# Nanobody design against an ArsR family regulator

The target is an ArsR family transcriptional regulator from the TACK group.

Target sequence: MVSPVDEFIQRLGKLTDRWGWGESIGNIWGILLLSSEAITQDDLAEASSYSVALVSSSLSRLEDLGLVASVGRRGKKRLYRAVLSFIDALENFLTRFVDTELTPTVNLLSRRIYEIKEEKQRLNAGRILEEYKKAIAFLTYSVSFMKKHKDLRLDELQQVLQRVGV

Starting nanobody, numbered sequentially: QVQLQESGGGLEQPGGSLRLSCATSGVTSGITAIGWYRQAPGKQRELVATFASFGGPNYADFVEGRFTISRDNAKNTVYLQMNGLRPEDTAVYYCHAVEGFSESGGIYRYWGQGTQVTVSS

All structures and effects on binding are computed, with outcomes judged from how a model rates the interface rather than from measurement.

## Trial 1

G56N/G100L/S102T/R109K changes CDR2 and CDR3. Of the original residues, only R109 holds the target steadily, through salt bridges to D43 and E46.

The result is a predicted gain and becomes the incumbent. K109 keeps both bridges, N56 grazes target S49, and T102 makes no lasting contact. L100 brushes target I9, I31 and A47, while binder F101 loses its packing on I9. Leucine may help cover this nonpolar patch, but no mutation can be credited individually.

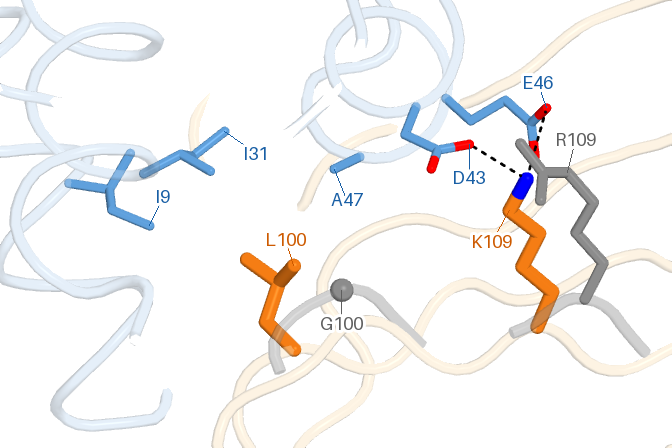
R109K and G100L near target I9, I31, D43, E46 and A47, with old side chains gray, new ones orange and target residues blue. In every panel, a dashed line is a polar contact in that particular model; the description keeps to bonds found in a majority of the models.

## Trial 2

I31K/T50N/V98N/G106H spans all three CDRs. Binder T50 hydrogen-bonds to target S49 and V98 rests against target E46 and A47, while binder I31 and G106 only skim target D6 and E37, respectively.

The variant ranks far lower, and no reliable binding mode emerges. Polar asparagine may be a poor substitute for valine against the methyl group of target A47.

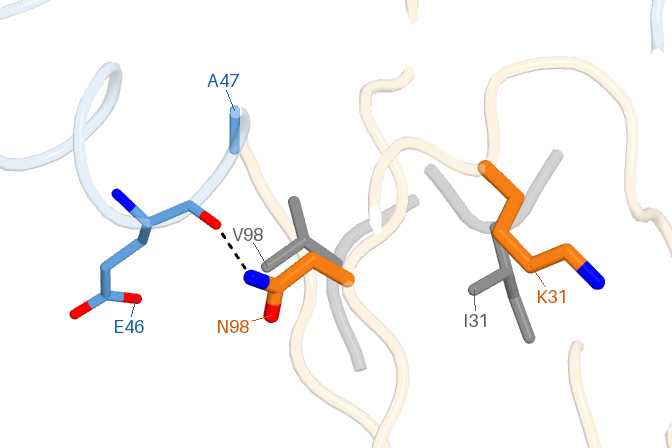
V98N and I31K, with target E46 and A47.

## Trial 3

N58R/L100G/G106R/K109R restores two starting residues and adds arginines at 58 and 106. Binder N58 hydrogen-bonds to the backbone of target S49, K109 pairs with target D43 and E46, and L100 and G106 make glancing contacts.

Predicted affinity decreases sharply, leaving the placement uncertain. Since the starting design accommodates G100 and R109, suspicion falls more on the new arginines.

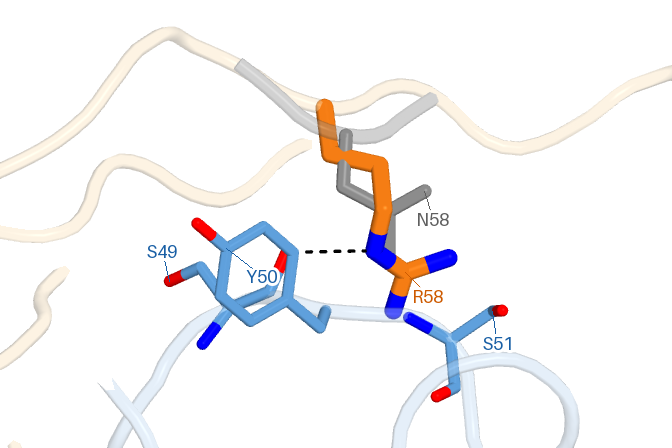
N58R beside target S49, Y50 and S51.

## Trial 4

F51Y adds a hydroxyl to a CDR2 residue that just reaches target S49.

This mutation is predicted to stabilize the complex and is carried forward. Y51 remains marginal, but other binder residues adjust: T32 packs against target A47, L100 against I39, and F54 against Y50 instead of Q10. The benefit may be indirect, arising from how the loops sit.

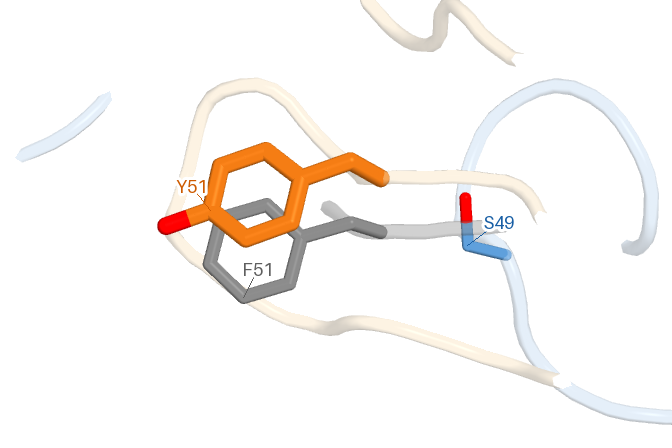
F51Y near target S49.

## Trial 5

V98I/G105L/G106H/K109N alters CDR3. V98 lies against target E46 and A47, G105 grazes S36 and E37, the G106 backbone hydrogen-bonds to E37, and K109 bridges to D43 and E46.

A large predicted loss follows, with no dependable pose. Neutral asparagine cannot form salt bridges, and replacing both glycines may restrict the loop.

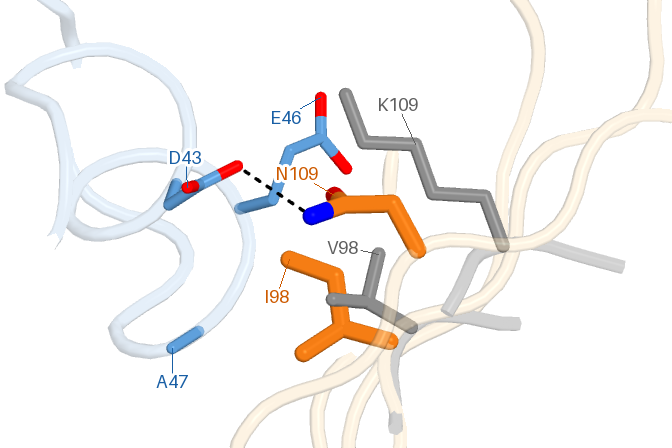
V98I and K109N with target D43, E46 and A47.

## Trial 6

F54Y/L100E/G106S/I107W replaces several interface residues. The F54 ring contacts target D6, I9, N27, I31, S48 and Y50. Binder L100 and I107 share target I39, I107 also meets D43, and G106 bonds to E37.

The design ranks far below the incumbent and cannot be placed with confidence. One plausible cause is introducing glutamate beside a nonpolar patch on an already acidic surface.

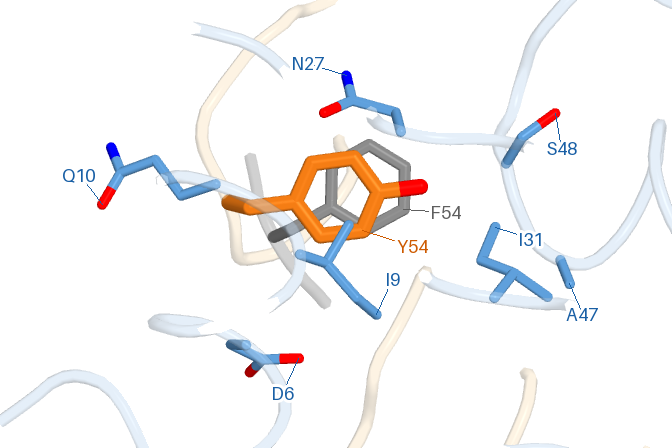
F54Y among target D6, I9, Q10, N27, I31 and S48.

## Trial 7

P57K/N58R/V98I changes two CDR2 residues and one in CDR3. P57 has no stable contact, N58 leans on target S49, and V98 on target E46 and A47.

Predicted affinity increases, making this the new incumbent. R58 stretches along target S49, Y50 and S51, I98 extends to D43, and K57 brushes S49. Binder T32 loses its hydrogen bond to target A47, and L100 shifts from target I39 to A47. Broader coverage by R58 and I98 may explain the gain, which also suggests that neither alone caused the losses in trials 3 and 5.

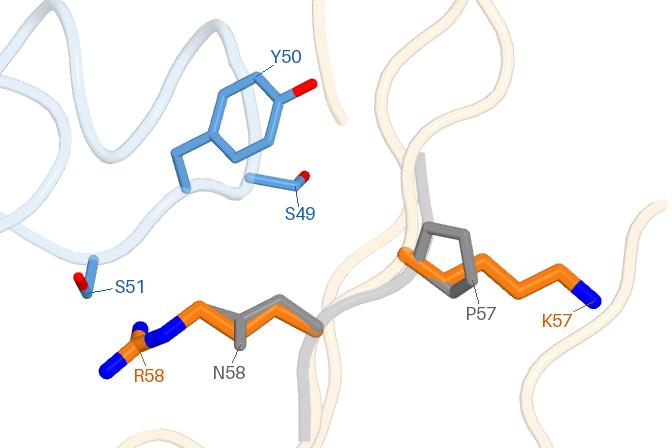
N58R and P57K along target S49, Y50 and S51.

## Trial 8

T50N/L100I/G105L/G106Y starts from T50 bonded to target S49, L100 against A47, G105 close to S36 and E37, and G106 bonded to E37.

The combination is predicted to destabilize the complex. N50 keeps the S49 bond and adds one to the target E46 backbone, while I100 reaches S35 and I39 as well as A47. However, L105 only skims target E37, Y106 loses its hold there, and F54 leaves target Y50. These losses may outweigh the additions.

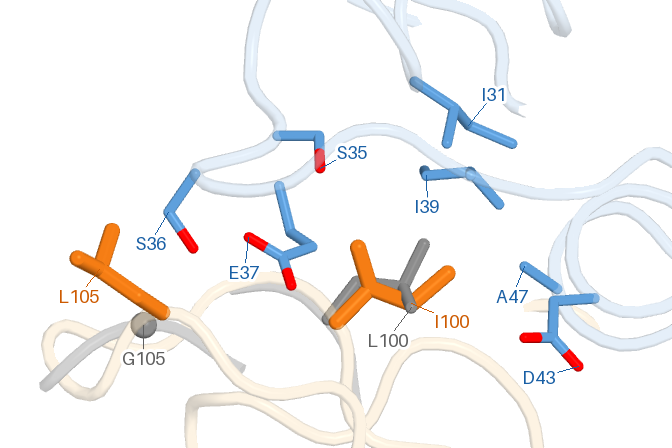
L100I and G105L near target S35, S36, E37, I39 and A47.

## Trial 9

F101Y modifies the CDR3 ring lying across target V5, I9, I31, L34 and S35.

The ranking is essentially unchanged, and the incumbent stays. Y101 retains target V5, L34 and S35 but loses both isoleucines. The remaining ring packing apparently suffices, and the hydroxyl finds no bonding partner on the target.

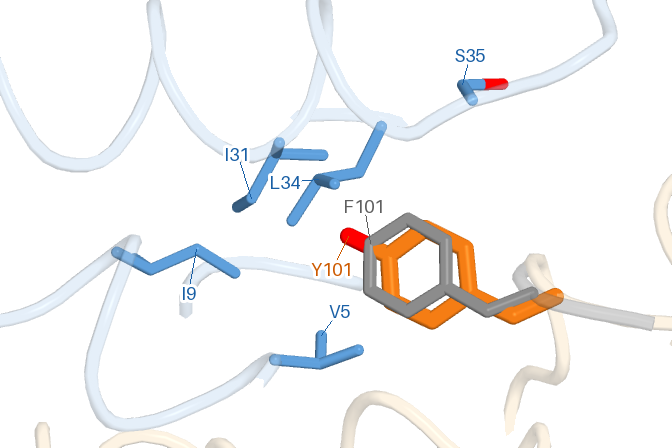
F101Y against target V5, I9, I31, L34 and S35.

## Trial 10

S53N/N56F/F101I/G106N changes the binder's hydrogen-bonding partners for target D6 (S53), the S48 and S49 backbone (N56), and E37 (G106). It also removes the F101 ring from its nonpolar patch.

The predicted loss is large, and the binding mode is unresolved. Phenylalanine cannot reproduce asparagine's side-chain hydrogen bonds, though any of these mutations could contribute.

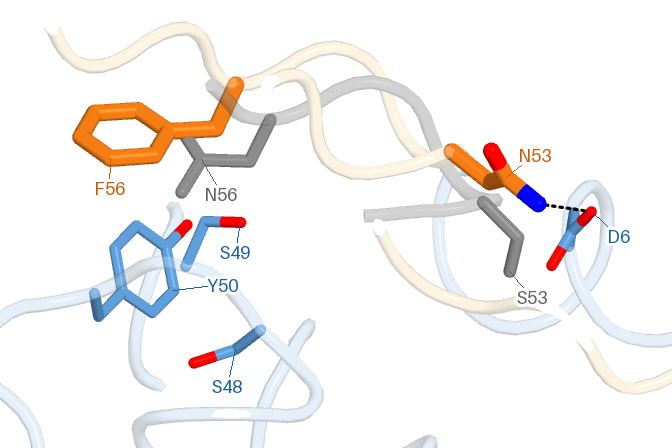
N56F and S53N near target D6, S48, S49 and Y50.

## Trial 11

F54Y now appears alone. The phenylalanine ring contacts target D6, I9, N27, S48 and Y50, and its backbone bonds to Q10.

Predicted affinity holds about level, so F54 stays. Y54 keeps most of this, loses packing on target Y50, and adds hydrogen bonds to D6 and the S48 backbone. These changes may offset each other, and trial 6's loss more likely involves its other mutations.

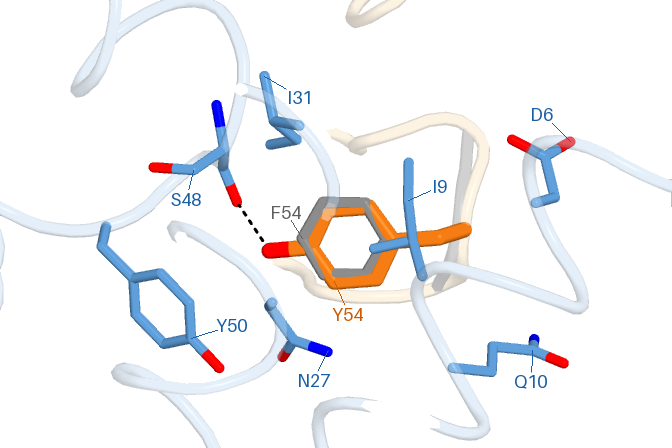
F54Y with target D6, I9, Q10, N27, S48 and Y50.

## Trial 12

T50L/F54W/G106Y removes the hydroxyl bonded to target S49, enlarges the ring beside target I9 and N27, and replaces the glycine bonded to target E37.

This variant ranks lower. W54 reaches target I31 and hydrogen-bonds to N27, and framework Y37 bonds to target E46. Yet L50 offers only packing against target E46 and S49, and both Y106 and I107 let go of E37. Losing these loop anchors may matter more than enlarging the ring.

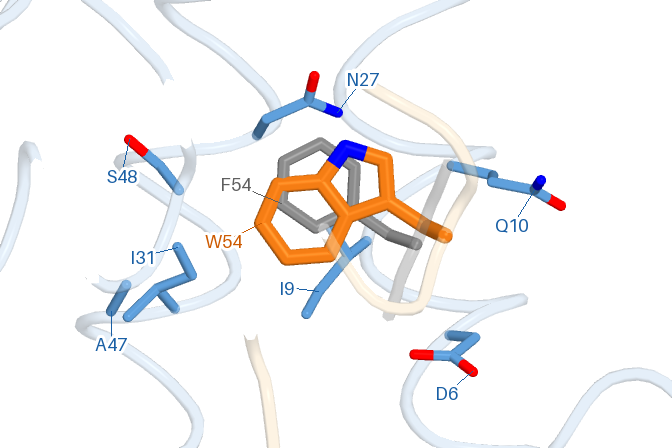
F54W among target D6, I9, Q10, N27, I31 and S48.

## Trial 13

F54T/K57I/I98V/F101Y changes both rings that meet target I9, along with K57 near target S49 and I98 on target D43, E46 and A47.

The outcome is a predicted loss. T54 touches only target I9 and Q10, V98 no longer reaches D43, and neither I57 nor Y101 makes steady contact. Since F101Y alone is tolerated, its packing may depend on support from the residues changed here.

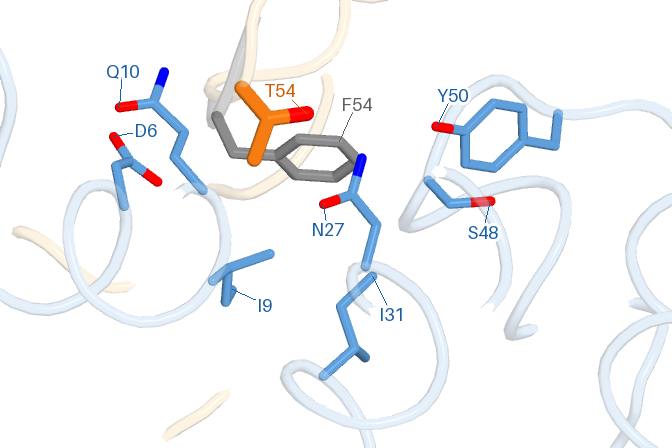
F54T with target D6, I9, Q10, N27, S48 and Y50.

## Trial 14

T50N/F54I/R58M/I107F replaces T50 on target S49, the F54 ring between I9 and Y50, R58 along S49 to S51, and I107 on E37 and I39.

Predicted affinity decreases. N50 again bonds to target E46 and S49, but I54 loses S48 and Y50, M58 also loses Y50, and F107 trades its predecessor's contacts for D43. Thinner coverage of both target loops is a likely cause.

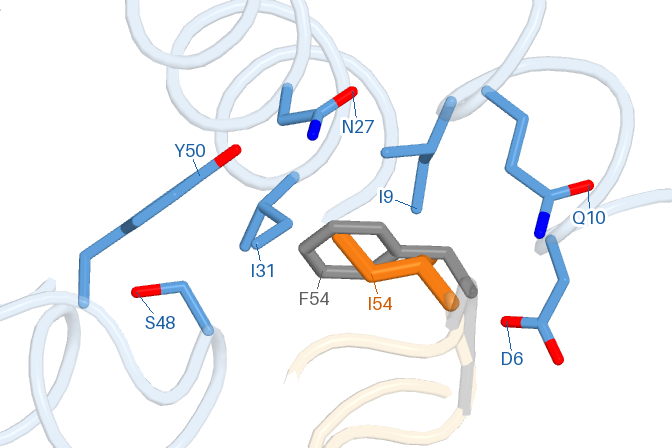
F54I beside target D6, I9, Q10, N27, S48 and Y50.

## Trial 15

A33R/I98Y/F101M/G105A changes CDR1 and CDR3. Binder A33 and I98 both sit against target A47, F101 covers the patch around target V5 and L34, and G105 skims target S36 and E37.

The mutations are predicted to destabilize the complex severely, and no credible pose remains. Arginine and tyrosine may be too bulky for the space around target A47.

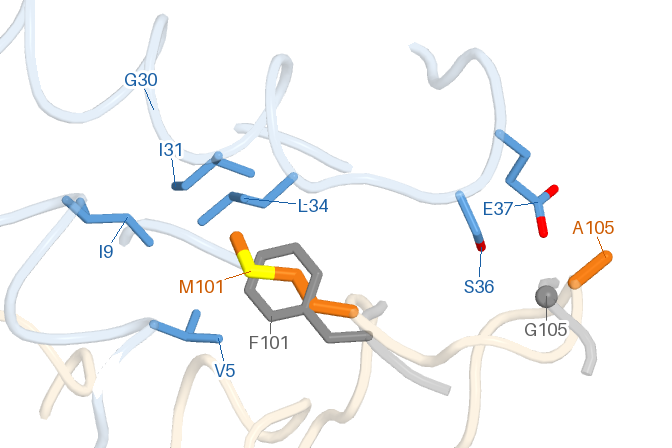
F101M and G105A near target V5, I9, I31, L34, S36 and E37.

## Trial 16

K57R swaps the basic side chain at a CDR2 position in light contact with target S49.

It ranks about level with the incumbent, which is retained. R57 is equally peripheral, consistent with little preference between these two side chains.

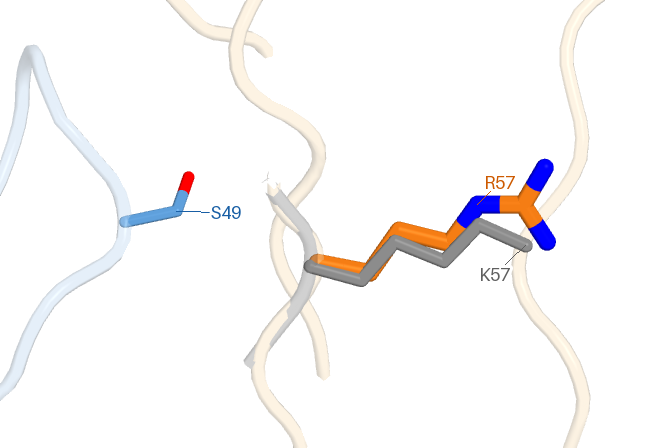
K57R near target S49.

## Trial 17

Y51D/F54N/L100V replaces Y51 near target S49, the broadly packed F54, and L100 on target A47.

Predicted affinity decreases steeply. D51 still grazes target S49, and V100 gains backbone bonding to S36 and packing on I39, but N54 merely brushes Q10 and N27. Vacating the ring's site probably costs much, and aspartate at 51 may also unsettle CDR2.

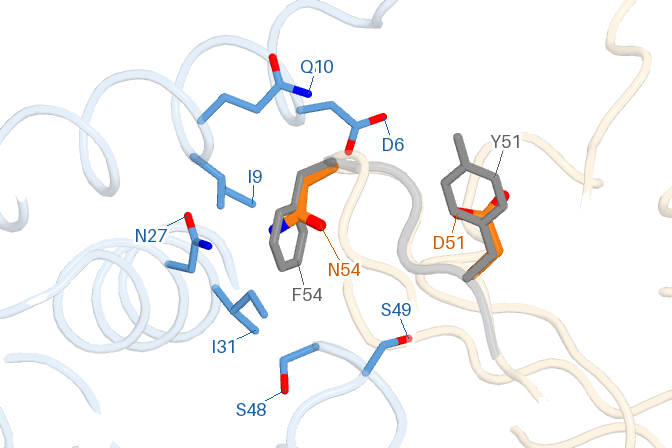
F54N and Y51D with target I9, Q10, N27, S48 and S49.

## Final design

The best design comes from trial 7 and carries F51Y/G56N/P57K/N58R/V98I/G100L/S102T/R109K. It ranks far higher than the start, with a moderately confident predicted interface.

Final sequence: QVQLQESGGGLEQPGGSLRLSCATSGVTSGITAIGWYRQAPGKQRELVATYASFGNKRYADFVEGRFTISRDNAKNTVYLQMNGLRPEDTAVYYCHAIELFTESGGIYKYWGQGTQVTVSS

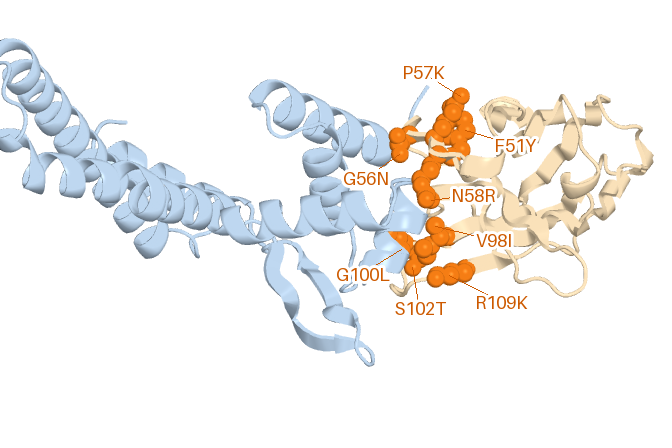
The final complex, with the target pale blue, the binder pale orange and mutated side chains as orange spheres.

## What the predictions favor

The predictions favor aromatic rings at binder positions 54 and 101, flanking target I9. Phenylalanine serves at both, and tyrosine is tolerated at either one alone.

Along the target's S48 to S51 stretch, they favor hydrogen bonds from binder T50, N56 and the A52 backbone, with the long R58 alongside. Binder S53 supplies a bond to target D6. Y51 is the only isolated gain, despite its slight contact.

Around target A47, the preferred binder residues are a small A33 and aliphatic I98 and L100. Acidic target D43 and E46 suit a positive charge at binder 109, with H96 also bonding to E46. Binder G106 and I107 hold the target loop at E37 and I39.

Changes to avoid are nonaromatic residues at 54 or 101, crowding near target A47, neutralizing 109, and replacing T50 or G106. Every G106 substitution accompanies a predicted loss, but these warnings all come from combined mutations, so individual blame remains an inference.